# Designing a minibinder for a bacterial sulfotransferase domain-containing protein

Target sequence: MLKPITQDAVQDALSHVFYVTSWGYGADHWFAWFVKALNANPEIMAYLANEGSRPKYFPEERSRAQRPDLIKFTRFMADVGMTYTAIGDCYSYRPTMMHALLDAWPDIVRVVQLTRHPYAWLFFHVRWRTTNMRMLGGEGGPLDHEWIHGCDHELFKRLKLRRYEKEDIEIWTTYQGMWKMNDVASDSKMPIQQIPIEQVVTDRGVFCKIIDYITHGRIKYDERLLDLIYDWVWTPFRGEMKLRVLPQVLRAEWPDWKVEAFEKLVSQEAQDSFRQLGYKL

Starting binder: EEYDEEDYDFIENVMATVASDEERTLDFAYRVANVITKYPEEEKEEIKKVAKALREKYKAKKSEDELEKKEYEIIAKAAEIIIEELNK

Predicted complex (target, then binder):
């Protein structure tokens, strides 16, 4: 028979659990590098997840957007996490379980949100979505975003009637991406650490700060391990760097409609949040 | 990615993430099994069912890439460890 679980035991176990998020932008080369860098230390187990960390052996939690069985999942993940110094769910956006845990234990559960310059993020967001035309082929997809009616009613009509060009998909996806940028401001109000990934890949001190935060000070990377993981940082991104994804170059190429859309769809609060993170807009 | 409806498995996701490192992947399997041996028999049977499905899934997977083939074999071996440890 298992011992009764105390509040102190729950908090101790949860102090071994962390989350890493990156705004619903899929695992890119730098996010994948970050997860690999965490796992280079055998005291850490970081895993790439798909939306919500829901183990299959808890079948009562069938809906990915539903309230997971917090007690069962938390117990299992924390029990395994206690056999490591830290275990972490690394997902590209805010998983449902993360929100539930932050609501219940905001001072214990550690969450890092890896941010990216919004112009670069938007470029990859639009590129990924426009490569897969099938995103607009189904009901309930991008066409369910009512806010686009107020932004560009004629575009919405063309999309709904399936009388669109590739350019229309790009424009719509741009609007949707810009609307998503507002999450930087709402997320900044949560008890999490928002950290520019650009700083992590160029400054091992920033990486060490993240390690200190997510492990509650239990783990330090020595210089040998830091040398190793930073030798990797440029290998996974060689192809991406050839695209010359420089935020200010991208911005200089924006047509008027895109400039206007940014000012309309991205709130001043969100723009200020990006600037506070160190991004030049 | 907004409408990803695929189920996912914590055990599988961990193994798939570290599969290039056999020692770590097998070590994870032993840790999972050790934790689960203390669970109620009903939950042990559920986890054993998951591990059996995972073993069979990865035994059946094919790839022309030698590294991928090795990773699949490691995941299947790790799943077998969970099964064997829970049968003790």
């Amino acid at each position: 028979m298992l011992k009764p679980i105390t509040q102190d035991a729950v908090q101790d176990a949860l102090s071994h659990v962390f989350y890493v998020t990156s705004w619903g932008y899929g695992a890119d080369h730098w996010f994948a590098w970050f997860v690999k860098a965490l796992n280079a230390n055998p005291e850490i187990m970081a895993y790439l997840a798909n939306e919500g960390s829901r183990p299959k052996y808890f079948p009562e939690e069938r809906s990915r957007a539903q309230r997971p069985d917090l007690i069962k999942f938390t117990r299992f993940m924390a029990d395994v996490g206690m056999t490591y110094t830290a275990i972490g769910d690394c997902y590209s956006y805010r998983p449902t379980m993360m929100h539930a845990l932050l609501d219940a234990w905001p001072d214990i559960v550690r969450v890092v949100q890896l941010t990216r310059h919004p112009y670069a993020w938007l470029f990859f967001h639009v590129r990924w979505r426009t490569t897969n035309m099938r995103m607009l082929g189904g009901e309930g997809g991008p066409l369910d975003h009512e806010w686009i009616h107020g932004c560009d009613h004629e575009l919405f009509k063309r999309l709904k009637l399936r009388r669109y060009e590739k350019e229309d998909i790009e424009i719509w996806t741009t609007y949707q991406g810009m609307w998503k940028m507002n999450d930087v401001a709402s997320d900044s109000k949560m008890p999490i650490q928002q950290i520019p990934i650009e700083q992590v890949v160029t400054d091992r001190g920033v990486f060490c700060k993240i390690i200190d935060y997510i492990t509650h000070g239990r783990i330090k990377y020595d210089e040998r391990l830091l040398d190793l993981i930073y030798d990797w940082v440029w290998t996974p991104f060689r192809g991406e760097m050839k695209l010359r994804v420089l935020p200010q170059v991208l911005r200089a190429e924006w047509p008027d409609w895109k400039v206007e859309a940014f000012e309309k769809l991205v709130s001043q609060e969100a723009q200020d949040s990006f600037r506070q993170l160190g991004y030049k807009l | 990615e907004e409408y990803d409806e695929e189920d996912y498995d914590f055990i599988e996701n961990v193994m798939a993430t570290v599969a290039s490192d056999e020692e770590r992947t097998l070590d994870f399997a032993y840790r999972v099994a050790n934790v689960i041996t203390k669970y109620p028999e009903e939950e042990k049977e559920e986890i054993k069912k998951v591990a059996k499905a995972l073993r069979e899934k990865y035994k059946a997977k094919k790839s022309e890439d030698e590294l991928e083939k090795k990773e699949y074999e490691i995941i299947a071996k790790a799943a077998e460890i969970i099964i064997e440890e829970l049968n003790k």

All structures and outcomes here are computed predictions, and none has been checked by experiment.

## Polar contacts and the middle of helix 1

What does E2D+E6Q+R24G+V50I do to the starting binder, the first parent? Binder E2 forms a salt bridge with target R129, E6 grazes N50, R24 hydrogen-bonds to the backbone of N39 and I44, and V50 rests against K56. The mutant is predicted to destabilize the complex greatly, leaving no reliable pose. Glycine cannot replace arginine's hydrogen bonds and tends to weaken helices, making R24G a plausible culprit.

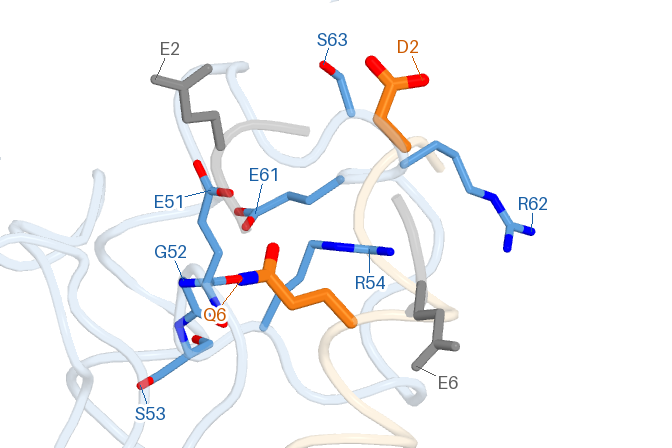
E2D and E6Q on the parent's pose near target R54, E61 and R62, with old side chains gray, new ones orange and target residues blue. The close-ups each come from a single predicted structure, whose polar contacts are dashed; the text counts only contacts that most of the models share.

How does E6W+V14K+R31M+E43D fare? Binder E6 skims target N50, V14 packs against M45 and Y47, R31 hydrogen-bonds to T83 and leans on Y84, and E43 pairs with R75. Severe destabilization is predicted, with no dependable placement. Lysine probably suits the nonpolar contact poorly, and methionine lacks R31's hydrogen-bonding group.

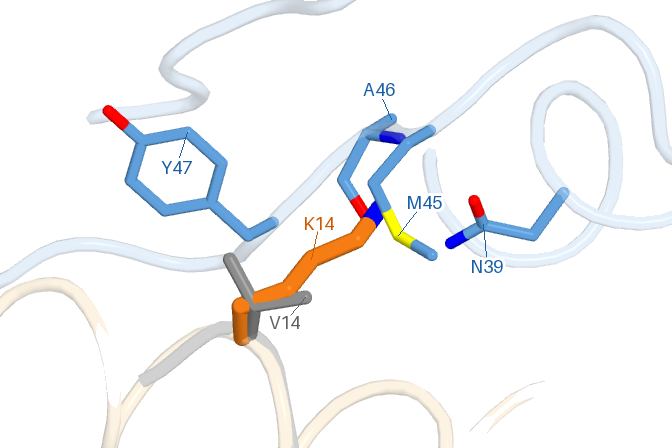
V14K on the parent's pose, near target M45 and Y47.

What about E6D+V14A+K44R? Binder E6 again starts beside target N50 and V14 against M45 and Y47, while K44 has no lasting partner. This mutant is predicted to stabilize the complex and becomes the parent. The pose shifts: A14 keeps both contacts, D6 brushes F58, binder Y8 and V32 gain target F76 and V80 respectively, and binder I47 leaves Y57. A smaller side chain at 14 may let the helix settle differently, though no substitution is tested alone.

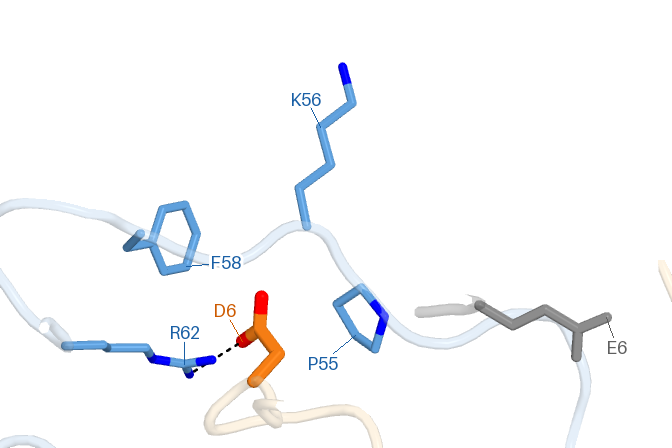
E6D near target P55 and F58, with the old binder laid onto the new pose.

## The N-terminus and the aromatic contacts

What follows from E2M+Y3W+D27W+K57R? Binder E2 now lacks a steady partner, Y3 lies against target R54, and D27 and K57 just reach Y84 and S53 respectively. The substitutions are predicted to destabilize the complex sharply, and its arrangement becomes uncertain. The bulky tryptophans may crowd the interface, but the contacts do not settle the cause.

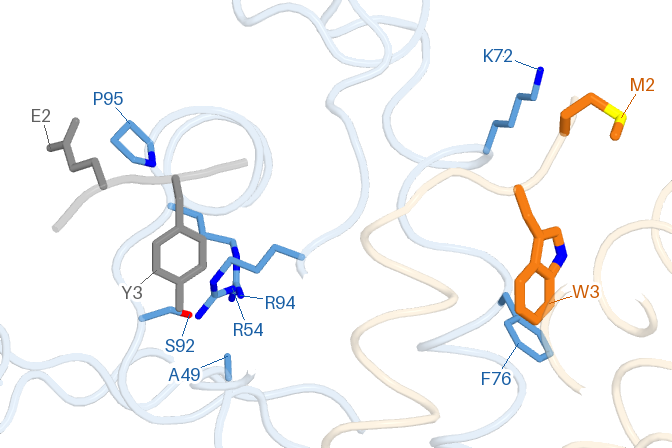
Y3W and E2M on the parent's pose, near target R54 and R94.

How does the complex respond to E2Q+F10Y+R24W+R31Q? Binder E2 is free, F10 nestles among target Y47, F76, M77, V80 and I87, R24 bonds to the N39 and I44 backbone, and R31 engages T83 and Y84. The prediction is a large destabilization, with no trustworthy pose. Tyrosine may bury an unpaired hydroxyl, and replacing both arginines probably sacrifices their hydrogen bonds.

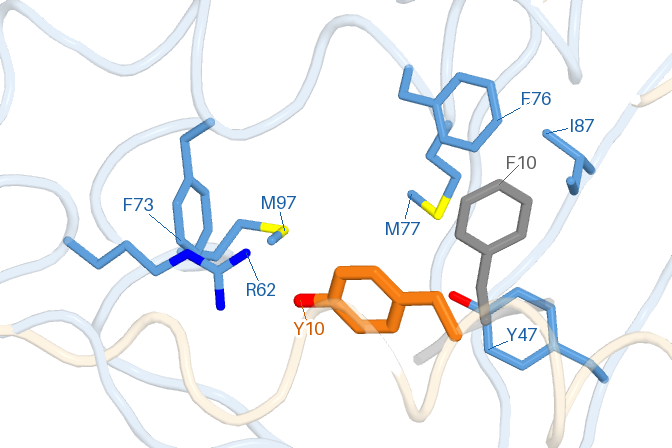
F10Y on the parent's pose, among target Y47, F76, M77 and I87.

What is the effect of Y3K+E5R+Y39K+D65L? Binder Y3 contacts target R54, Y39 packs against F76 and hydrogen-bonds to D79, and E5 and D65 have no consistent partners. This set is predicted to destabilize the complex heavily, and no convincing pose emerges. Lost aromatic packing could be responsible, as could added positive charge near target R54.

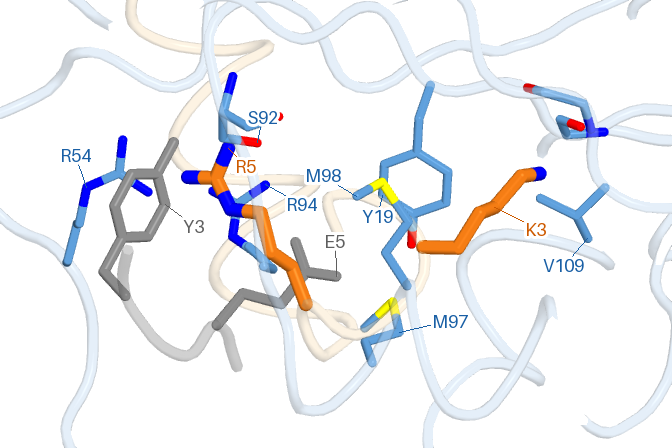
Y3K and E5R on the parent's pose, near target R54 and R94.

## The patch around target F73 and F76

Where does D7L+D9N+K38E+K52E lead? Binder D7 sits against target F73 and D9 against P55, while K38 grazes L2 and K52 makes no steady contact. The mutant is predicted to stabilize the complex and is carried forward. L7 covers both F73 and F76, and binder D6 and F10 also gain F73. N9 skims G52 and S53, the new glutamates stay free, and binder Y8, A14 and V32 each give up some packing. Exchanging a charge for a hydrocarbon beside aromatic rings is the likeliest benefit, although the other substitutions may contribute.

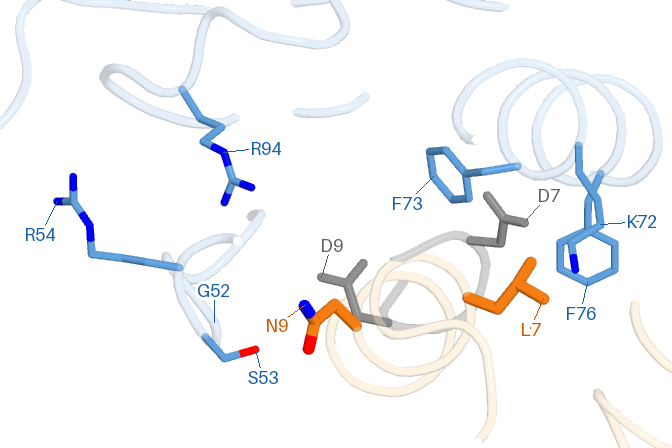
D7L and D9N near target F73, F76, G52 and S53.

What happens with D6I+F28I+I36W? Binder D6 touches target F73, F28 packs against M45 and Y84, and I36 meets F76. Strong destabilization is predicted, and the binder has no well-defined position. Isoleucine may fail to fill the space of F28's ring, while tryptophan may be too large at 36.

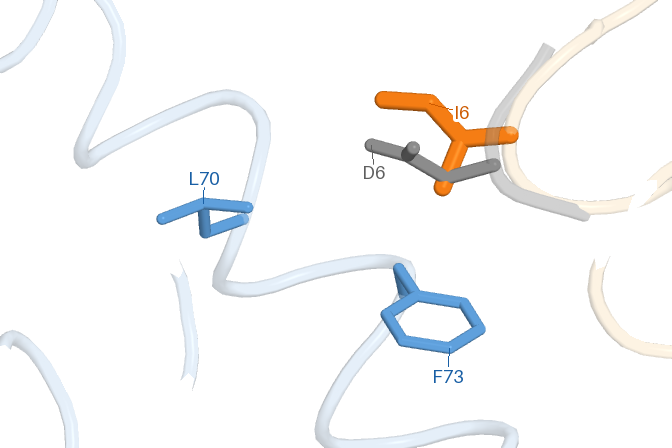
D6I on the parent's pose, beside target L70 and F73.

How does L7F+I36V+E71A compare with the parent? Binder L7 contacts target F73 and F76, I36 contacts F76, and E71 has no regular partner. Predicted stability is essentially unchanged, so the parent stays. F7 keeps both rings and adds K72, while V36 still reaches F76. Both positions seem to tolerate some variation in nonpolar size.

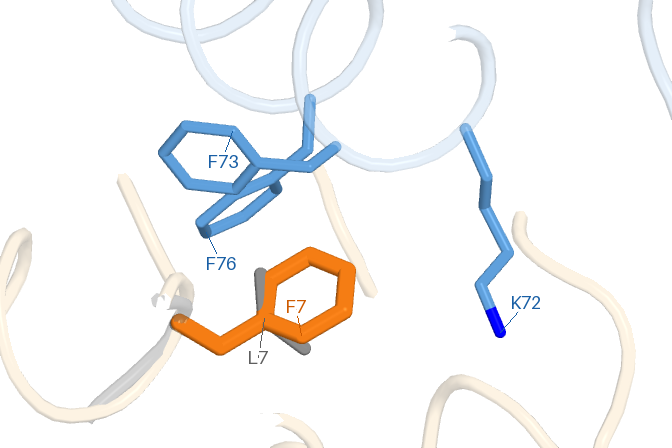
L7F beside target K72, F73 and F76.

And D6G+L7Y+I11L+T17S? Binder D6 and L7 share target F73, L7 also meets F76, I11 lacks a steady contact, and T17 rests on Y47 while hydrogen-bonding to the L48 backbone. The mutant is predicted to destabilize the complex and is set aside. S17 preserves threonine's contacts, L11 reaches F76, and binder D4 gains a salt bridge with K72. However, G6 hardly meets F73, and Y7 trades it for K72. Uncovering F73 may explain the loss, along with glycine's cost to the helix.

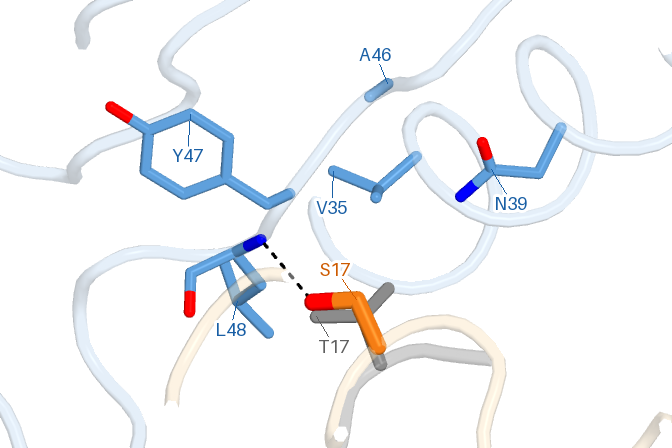
T17S near target Y47 and L48.

## The hydrophobic center and the edge near target K72

What does F10Y+F28L+V32S bring? Binder F10 is surrounded by target Y47, F73, F76, M77, V80 and I87, F28 lies against M45 and Y84, and V32 lightly touches F76 and V80. A major destabilization is predicted, without a credible pose. The new hydroxyls probably suit this oily surface poorly, and leucine may not replace F28's flat ring.

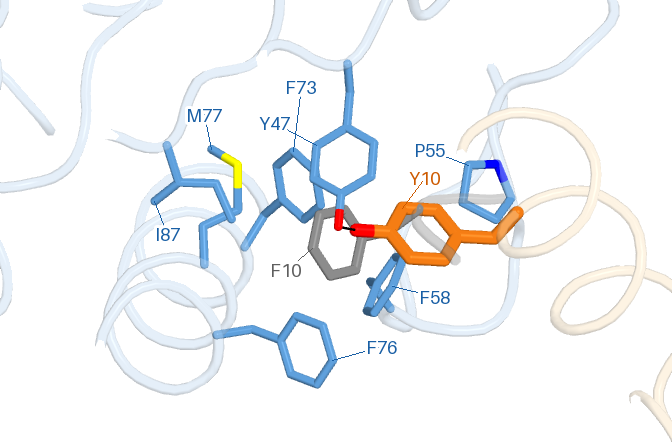
F10Y among target Y47, F73, F76, M77 and I87.

What is the result of I11L+E43L+E71K? Binder I11 and E71 have no persistent partners, and E43 only brushes target K72. The complex is predicted to be about as stable as before, and the parent is retained. L11 packs against F76 and L43 against K72, while binder D4 pairs with K72 and V32 regains V80. Extra contacts evidently need not add stability. I11L also looks an unlikely cause of the previous loss that included it.

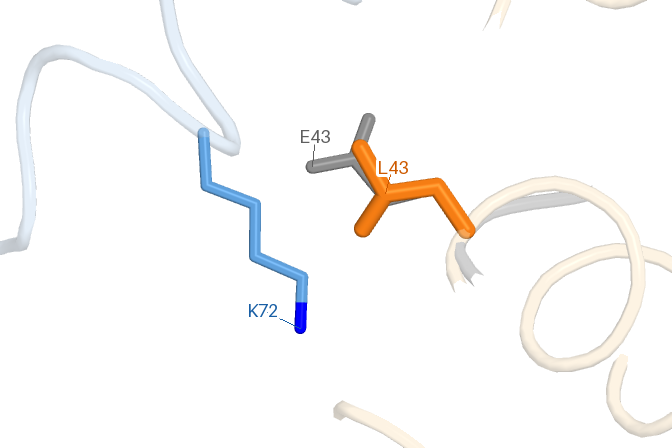
E43L beside target K72.

How does F28W+Y39W+E43Q+E46S turn out? Binder F28 contacts target M45 and Y84, Y39 engages F76 and D79, E43 grazes K72, and E46 forms a salt bridge with it. These substitutions are predicted to destabilize the complex drastically, leaving the pose unresolved. The larger rings may not fit, and the mutant gives up both Y39's hydroxyl and E46's charge.

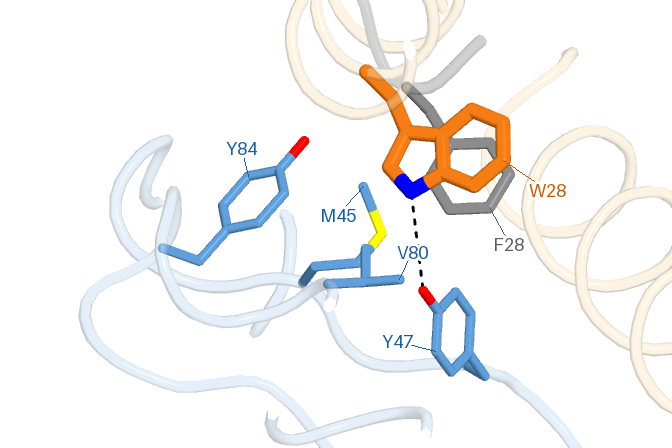
F28W near target M45, Y47, V80 and Y84.

What comes of D4Y+F10M+N34D+K57S? Binder D4 skims target D69, F10 fills the pocket lined by Y47, F73, F76, M77, V80 and I87, and N34 and K57 have no steady partners. The mutant is predicted to stabilize the complex and replaces the parent. M10 keeps Y47, F73, F76 and M77, while the other new residues make no lasting contact. Binder Y3 gains K72 and F73, R24 adds a hydrogen bond to N39, and I47 loses F76. Flexible, nonpolar methionine may let the helix seat better, and removing D4 may ease repulsion from D69, but neither effect is isolated.

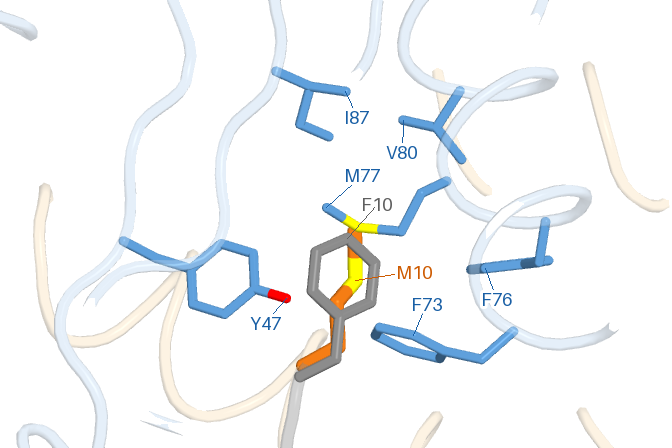
F10M among target Y47, F73, F76 and M77.

## What the target wants from a binder

The best design combines E6D+V14A+K44R, D7L+D9N+K38E+K52E and D4Y+F10M+N34D+K57S. It is predicted to form a far more stable complex than the starting binder, with a confidently modelled interface.

Final binder: EEYYEDLYNMIENAMATVASDEERTLDFAYRVADVITEYPEEEREEIKKVAEALRESYKAKKSEDELEKKEYEIIAKAAEIIIEELNK

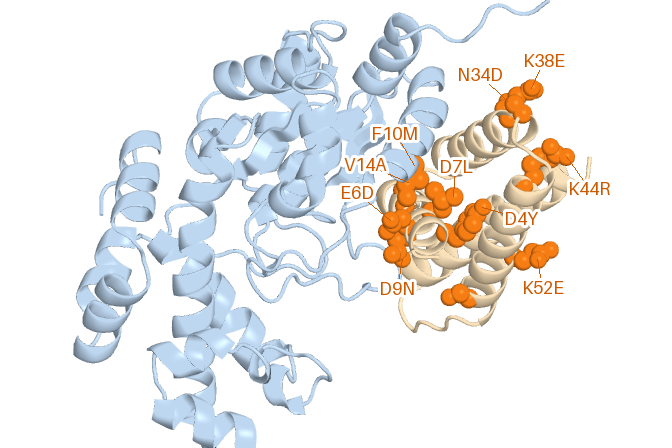
The final complex, with the target pale blue, the binder pale orange and side chains that differ from the start as orange spheres.

The predictions favor nonpolar cover for target Y47, F73, F76 and M77: leucine or phenylalanine at binder position 7, methionine or phenylalanine at 10, and a small residue such as alanine at 14. They also favor keeping binder F28 against target M45 and Y84, and Y39 against F76 and D79.

Polar contacts surround this center. Binder R24 and R31 hydrogen-bond to the target backbone at N39, I44 and T83, and T17 does so at L48. Acidic binder E1, E2 and D6 pair with target K72 or R67.

Since substitutions always come in groups, the cautions are inferences. The predictions argue against tyrosine at binder position 10, lysine at 14, uncovering target F73, adding tryptophans along the interface, and replacing binder R24, F28, R31 or Y39.